# Shaping a nanobody against a DUF35 domain-containing protein

Target, a DUF35 domain-containing protein from Alphaproteobacteria: MKEQQSFAPEFEHFYDYARQGELRFPKCESCGRFHWYPMKRCPHCRSEKIGWGQVRRNGTLFSWTVVRHAFDPAFADRLPYMVGLVEFDDAPGVRFVTNLTGADAEAVHIGMELEPVFAASNDPHPLVTFRPARAVDRA

Starting nanobody: QVQLQESGGGLVQPGGSLRLSCAASGTIFGLVNMGWYRQAPGKERELVASIILQGLLYYAESVEGRFTISRDNVKNTLYLQMNSLKPEDTAMYYCRDELSGSWGQGTQVTVSS

Co-folded model of the target and the binder:
Amino acid sequence: MKEQQSFAPEFEHFYDYARQGELRFPKCESCGRFHWYPMKRCPHCRSEKIGWGQVRRNGTLFSWTVVRHAFDPAFADRLPYMVGLVEFDDAPGVRFVTNLTGADAEAVHIGMELEPVFAASNDPHPLVTFRPARAVDRA
Amino acid sequence: QVQLQESGGGLVQPGGSLRLSCAASGTIFGLVNMGWYRQAPGKERELVASIILQGLLYYAESVEGRFTISRDNVKNTLYLQMNSLKPEDTAMYYCRDELSGSWGQGTQVTVSS
Repeated sequence: MKEQQSFAPEFEHFYDYARQGELRFPKCESCGRFHWYPMKRCPHCRSEKIGWGQVRRNGTLFSWTVVRHAFDPAFADRLPYMVGLVEFDDAPGVRFVTNLTGADAEAVHIGMELEPVFAASNDPHPLVTFRPARAVDRA
Repeated sequence: QVQLQESGGGLVQPGGSLRLSCAASGTIFGLVNMGWYRQAPGKERELVASIILQGLLYYAESVEGRFTISRDNVKNTLYLQMNSLKPEDTAMYYCRDELSGSWGQGTQVTVSS
């Protein structure tokens, strides 16, 4: 695949910050509320003045699932994988969806503290995944 | 249970455009890993385009530059904008939620020369 297929254009700023090791989410400059995904207009107040607020704390796991099947051949070598929704105290209202790594499904629980993992700048996607903030006993 | 309903198919002349929609319901995670697939008579179902996680995009070579996938997680709807249509684009088009493995019922696209 080619460079132009890397990211949808509304994610450009997200990835630019992620390449610098900064996790930022859209934050409306009119009403001050965060949202996810990136979009042209604030879903809360419809303003088009959207900034990017930085998250500096670890996230917490809101929900997760294990994906055990793939019809897309690009995922055949990655099964099974986990997808989680991550929330942040310093970005209320964001439920960030990404892969969970660094633990087996048996060690993962709702409310778990998670830390971001930033891929190298030339690594394929996703650029930001999450893992347990501390090592967990795998028993 | 995830339910998917495609719409927007139809009969169109070569060089024309169509916009397919896929309305989703029953998702816990919203539209996360989504794909458009197509199946022509006598052929296997093939991936046309996908949008993954933080906006990662994939397009089959046969549609690159002509088709655009997008999603609207406020409306829970996946889109496929199809421009410069060719007779070989004639197929039943399906959306799929890759997390649940659910398929829609499909919408027919016919490009007649």

The site combines hydrophobic strand residues (target V83, L85, V97), an aromatic cluster (target F11, F14, Y15, F96) and a loop bearing target H69, F71 and D72. CDR1 meets the strands, CDR2 reaches the cluster, and CDR3 and the framework meet the loop.

All structures and effects on binding here are computed predictions, not laboratory measurements. Numbering is sequential along each chain, and residues belong to the binder unless labelled as the target's. Each trial modifies the parent, the best design so far.

## CDR1 and CDR2 at the strands

Problem 1. Does F29D+L53K tend to improve or spoil binding?

Solution. It is predicted to spoil binding badly. In the parent, F29 lies against target S63, W64, T65, G84 and L85, and L53 against target T98. The variant cannot be placed reliably. Burying charge is a plausible cost, but the two changes are not separated.

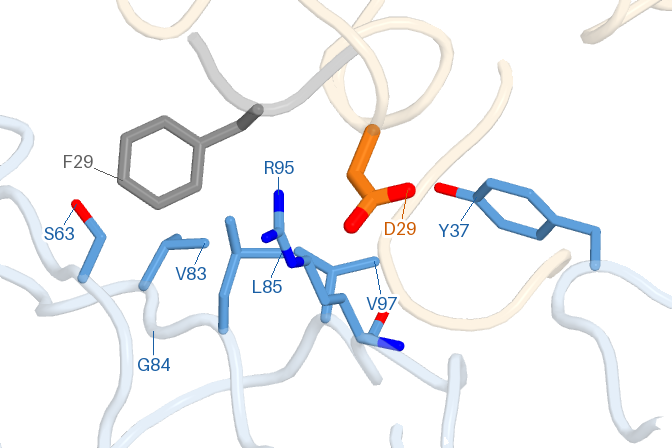
F29D laid onto the parent's pose near target S63, V83 and L85, with the old side chain gray, the new one orange and target residues blue. The close-ups each come from a single predicted structure, whose polar contacts are dashed; a bond that most other predictions lack is treated as absent in the text.

Problem 2. Is L53K+L56K tolerated without loss of affinity?

Solution. No, predicted affinity falls sharply. L53 contacts target T98 in the parent, while L56 only grazes the surface, and the lysine variant has no dependable pose. Both trials so far share L53K, which makes it a suspect without isolating it.

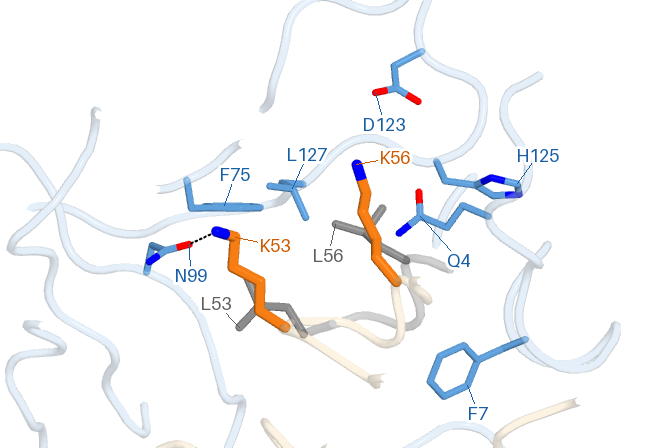
L53K+L56K with target F7, F75, H125 and L127.

## The target's F71 loop and the flank of CDR2

Problem 3. If I introduce R96I, does binding go down?

Solution. No, predicted binding goes up, and R96I is carried forward. Both side chains touch target F71, but a compact hydrocarbon may suit the ring better than a long, charged chain. L47 and S50 now also meet that residue and binder Y37 hydrogen-bonds to its backbone, while R45 and W103 lose contact.

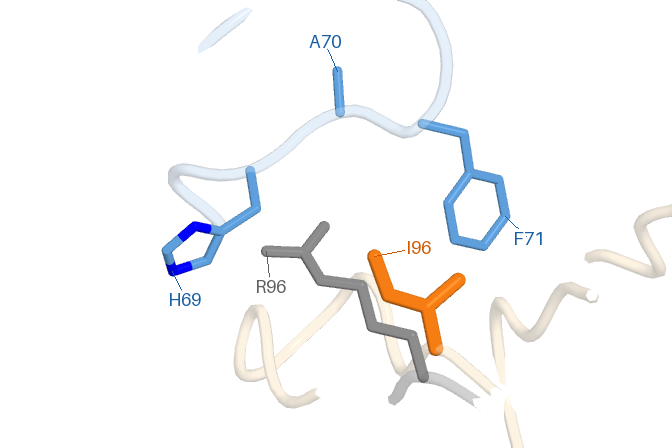
R96I beside target H69, A70 and F71.

Problem 4. Sort L56V into one of three bins: stronger binder, weaker binder or no change.

Solution. No change is predicted, so the parent stays. Leucine rests on target Y15 and L127, whereas valine meets target F7 and H125, apparently an even trade.

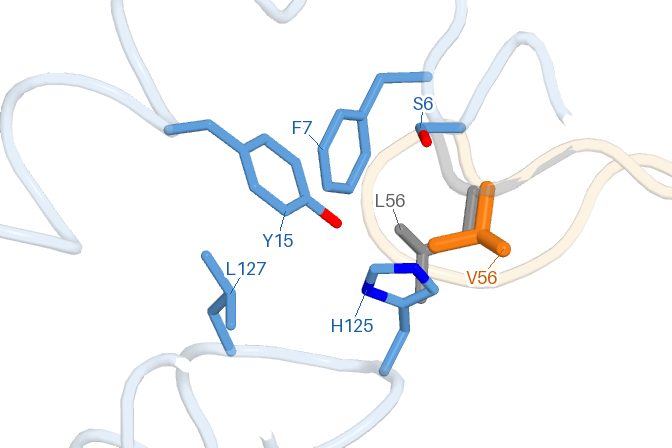
L56V among target F7, Y15, H125 and L127.

Problem 5. Where does Y58K land relative to the parent?

Solution. Above it in predicted binding, so Y58K is kept. The parent's tyrosine has no steady partner, while lysine forms a salt bridge with target D72. That charge pairing probably explains the gain. Binder Y37 also shifts its hydrogen bond from the backbone of target F71 to that of target D72.

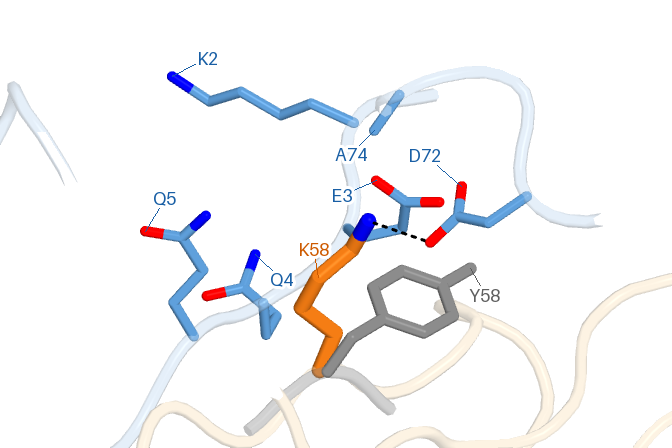
Y58K near target E3 and D72.

Problem 6. Is D97S likely to improve or spoil binding?

Solution. It is expected to spoil it. D97 in CDR3 only brushes target H69 and F71, and serine only brushes the latter, so direct contacts do not explain the loss. Aspartate may instead help shape its own loop.

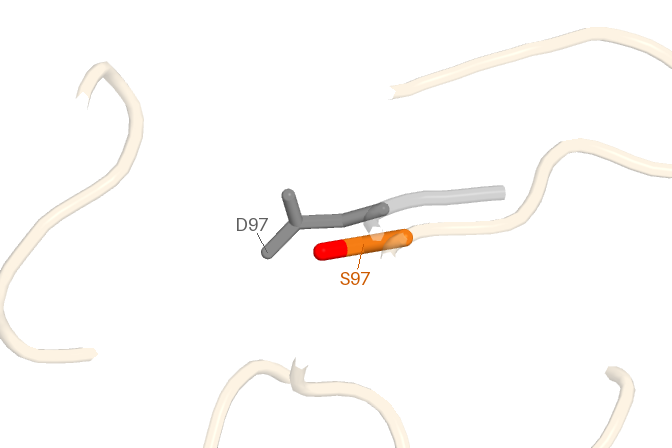
D97S, with no target residue close enough to draw.

## The strands and the aromatic cluster

Problem 7. Can the binder take I28Y without losing affinity?

Solution. Yes, modelled affinity is about the same, and the parent stays. Isoleucine touches target L85, while tyrosine leans on target S63 and hydrogen-bonds to it. The polar contact seems only to compensate for the hydrophobic one.

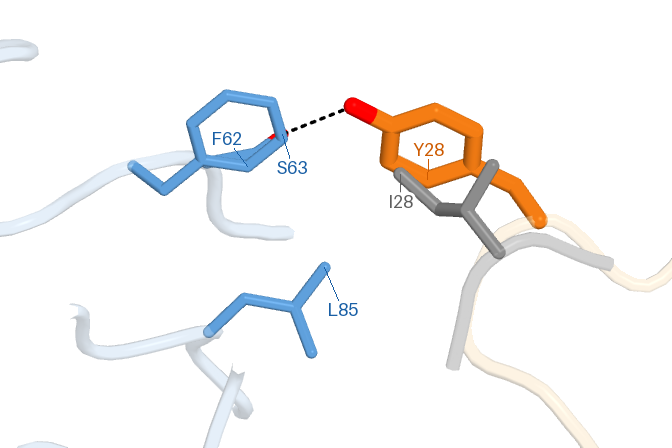
I28Y near target F62, S63 and L85.

Problem 8. Does binding go down with Q54W?

Solution. Yes, predicted binding drops. Q54 sits against target F14, F96 and P126, and hydrogen-bonds to target T98 and the backbone of target L127 and V128. Tryptophan touches more of the aromatic cluster and bonds to the backbone of target V97, but gives up those glutamine bonds. Extra bulk apparently cannot replace well-placed polar groups.

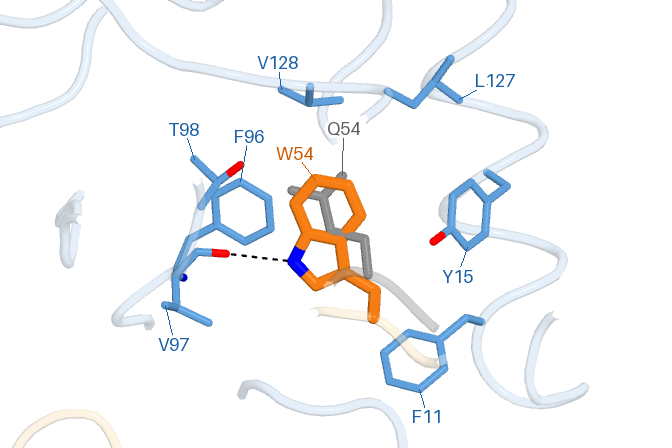
Q54W among target F11, Y15, F96, T98 and V128.

Problem 9. Which bin fits Q54S: stronger, weaker or no change?

Solution. Weaker, by prediction. Serine loses the hydrogen bonds of Q54 and merely skims target Q5, F7, Y15 and H125. Together with tryptophan, it suggests that this pocket favors both the reach and the amide of glutamine.

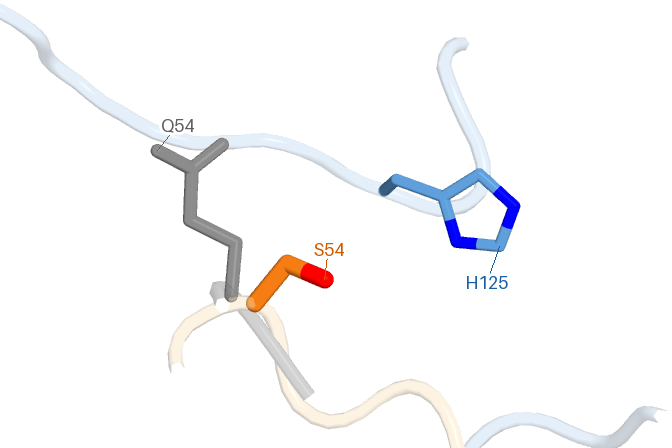
Q54S near target H125, with the parent laid onto the new pose.

Problem 10. Where does F29L+I52P stand against the parent?

Solution. Far below it in predicted binding. The parent's F29 spans target W64, T65, V83, G84, L85 and V97, and I52 touches target F75. No reliable pose emerges for the variant. Leucine may underfill the patch or proline may distort CDR2, but neither is tested alone.

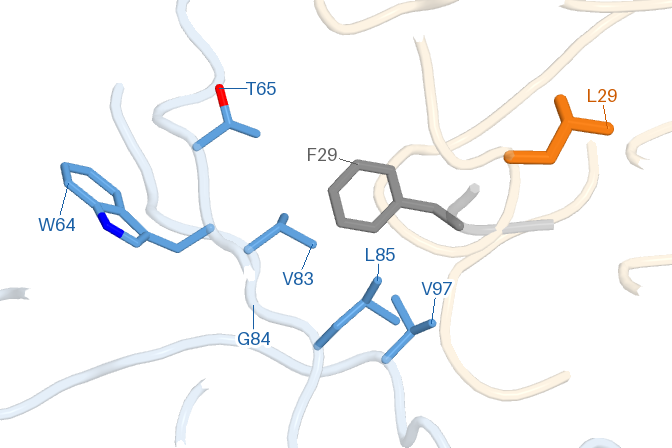
F29L with target W64, V83, L85 and V97.

## CDR1 and CDR3 along the strands and loop

Problem 11. Would G30Q+L99S improve or spoil binding?

Solution. It spoils predicted binding severely. G30 scarcely reaches target Y37, and glutamine finds no steady partner. L99 covers target V67 and V83, while serine retains only the former. E98 also comes close to the like-charged target D72. Lost hydrophobic contact and repulsion could both contribute, though neither change can be singled out.

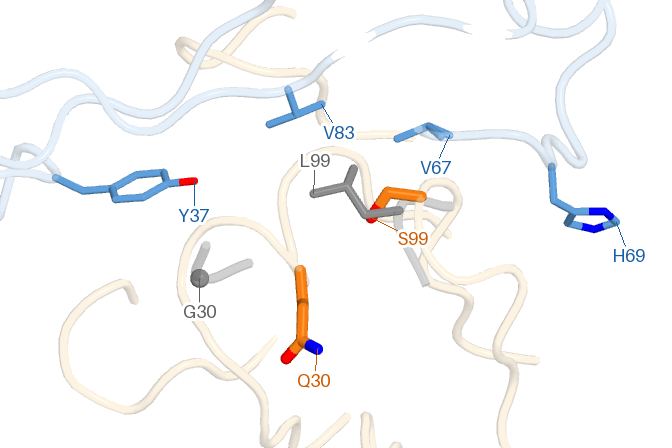
G30Q+L99S with target Y37, V67, H69 and V83.

Problem 12. Is F29R tolerated with affinity intact?

Solution. No, much of the predicted affinity is lost. Arginine leaves the strand patch that phenylalanine covers and lies against target R95, another positive charge. I28 also loses target L85. This single change supports the inference that position 29 needs a large nonpolar side chain.

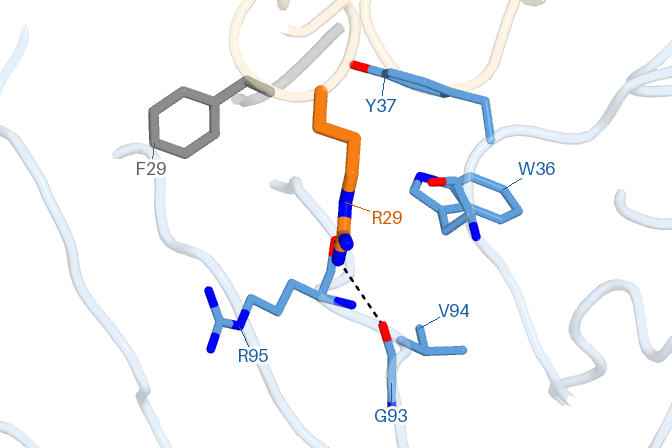
F29R near target W36, Y37 and R95, with the parent laid onto the new pose.

Problem 13. If I make G101H, does binding fall?

Solution. Yes, computed binding falls. The backbone of G101 hydrogen-bonds to target H69, whereas histidine simply rests against that residue. A side chain may fit poorly in this stretch of CDR3, but contacts shift elsewhere too, leaving the cause uncertain.

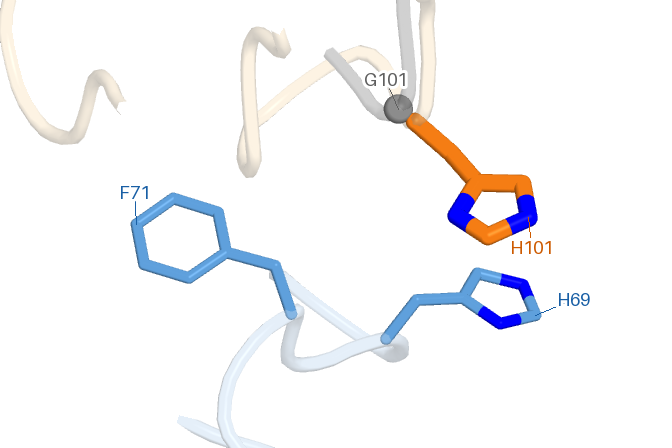
G101H beside target H69 and F71.

## The CDR2 flank and neighboring loops

Problem 14. Does L56F belong under stronger, weaker or no change?

Solution. No change in predicted binding, so leucine stays. L56 here touches target Q5, F7 and H125, and phenylalanine keeps target Q5 and H125. As with valine, hydrophobic size seems to matter little.

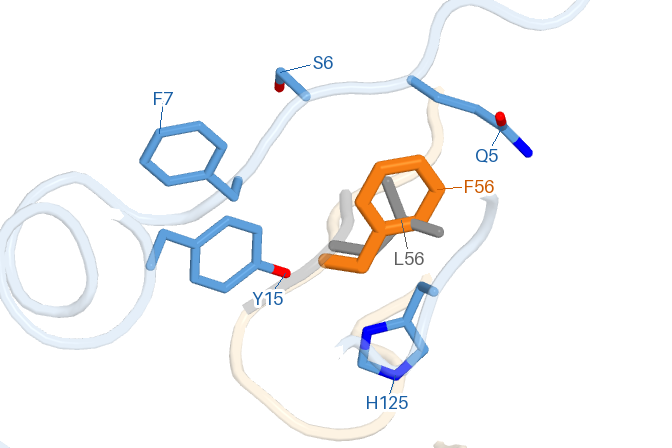
L56F near target Q5, F7 and H125.

Problem 15. Where does G30M+L56N land relative to the parent?

Solution. Above it in predicted binding, and both changes are carried forward. Methionine reaches target W36 and V97, hydrophobic surface that glycine leaves untouched. Asparagine keeps only target F7 of leucine's partners. The methionine contacts offer a plausible explanation, but the credit belongs to the pair. E98 and G101 lose their backbone bonds to target H69, so those appear dispensable here.

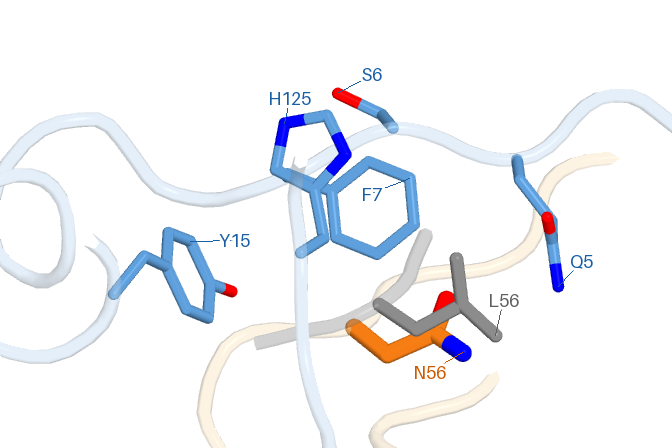
L56N near target Q5, F7 and H125.

Problem 16. Does N56R+E98P tend to help or harm binding?

Solution. It is predicted to harm it greatly. Arginine keeps target F7, adds target L127 and bonds to the backbone of target H125. The parent's E98 lies against target A70, F71, D72 and F75 and hydrogen-bonds to the loop's backbone, whereas proline hardly touches the loop. Losing that grip is the likelier cause, though it is not isolated.

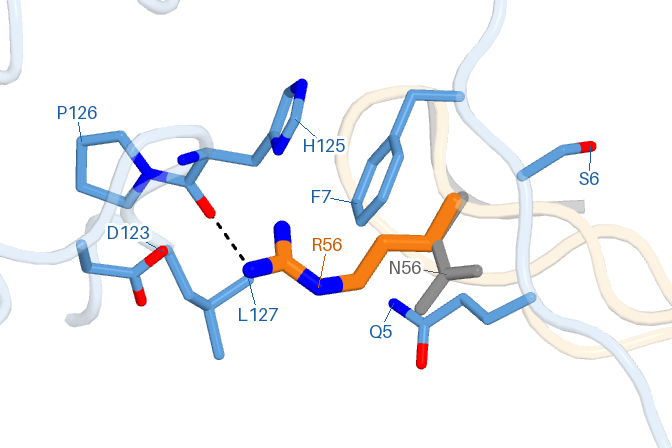
N56R among target F7, H125 and L127.

Problem 17. Is I28M tolerated without loss of affinity?

Solution. Yes, predicted affinity is essentially unchanged, and the parent stays. Both hydrophobic side chains contact target L85. As tyrosine also suggests, this position seems to accept varied shapes.

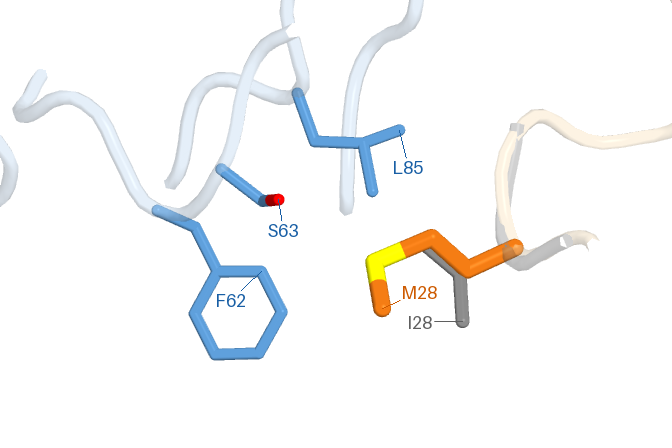
I28M beside target F62, S63 and L85.

Problem 18. If I introduce D97N, does binding go down?

Solution. Yes, predicted binding drops steeply. Both residues only graze target F71, so their own contacts offer no explanation. Elsewhere, M30 loses target W36 and V97. Since serine and asparagine both remove a negative charge, the carboxylate may support the binder's conformation.

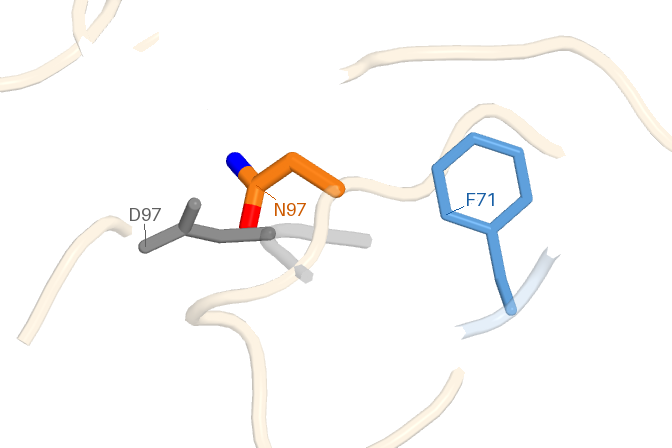
D97N near target F71.

## The whole interface

The best design carries G30M+L56N+Y58K+R96I. Its predicted binding is far better than that of the starting nanobody, and its interface is modelled with confidence.

Final sequence: QVQLQESGGGLVQPGGSLRLSCAASGTIFMLVNMGWYRQAPGKERELVASIILQGNLKYAESVEGRFTISRDNVKNTLYLQMNSLKPEDTAMYYCIDELSGSWGQGTQVTVSS

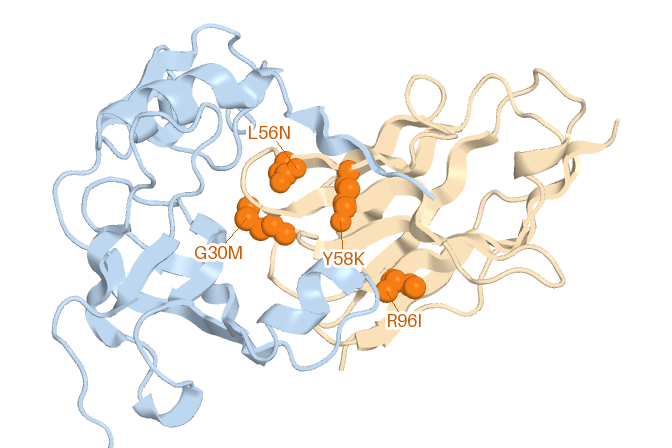
The final complex, with the target pale blue, the binder pale orange and side chains that differ from the start as orange spheres.

On the target's strands, the predictions favor nonpolar cover: an aromatic ring at 29, leucine at 53 and 99, and methionine at 30, although the last three are tested only in paired changes. In the aromatic cluster they favor glutamine at 54, long enough to reach its hydrogen-bond partners. Nearby, G55, L57, Y59 and E61 pair backbone to backbone with the target's N-terminal segment.

At the target's loop, they favor isoleucine at 96 against target F71, a positive lysine at 58 pairing with target D72 and E3, and probably glutamate at 98 bonding to the loop's backbone. Positions 28 and 56 allow some variety.

The predictions argue against charge at 29, much larger or smaller side chains at 54, histidine at 101, and replacing D97 despite its faint contact. Lysine at 53 and proline at 52 or 98 also deserve caution, since each appears only in pairs predicted to bind far worse.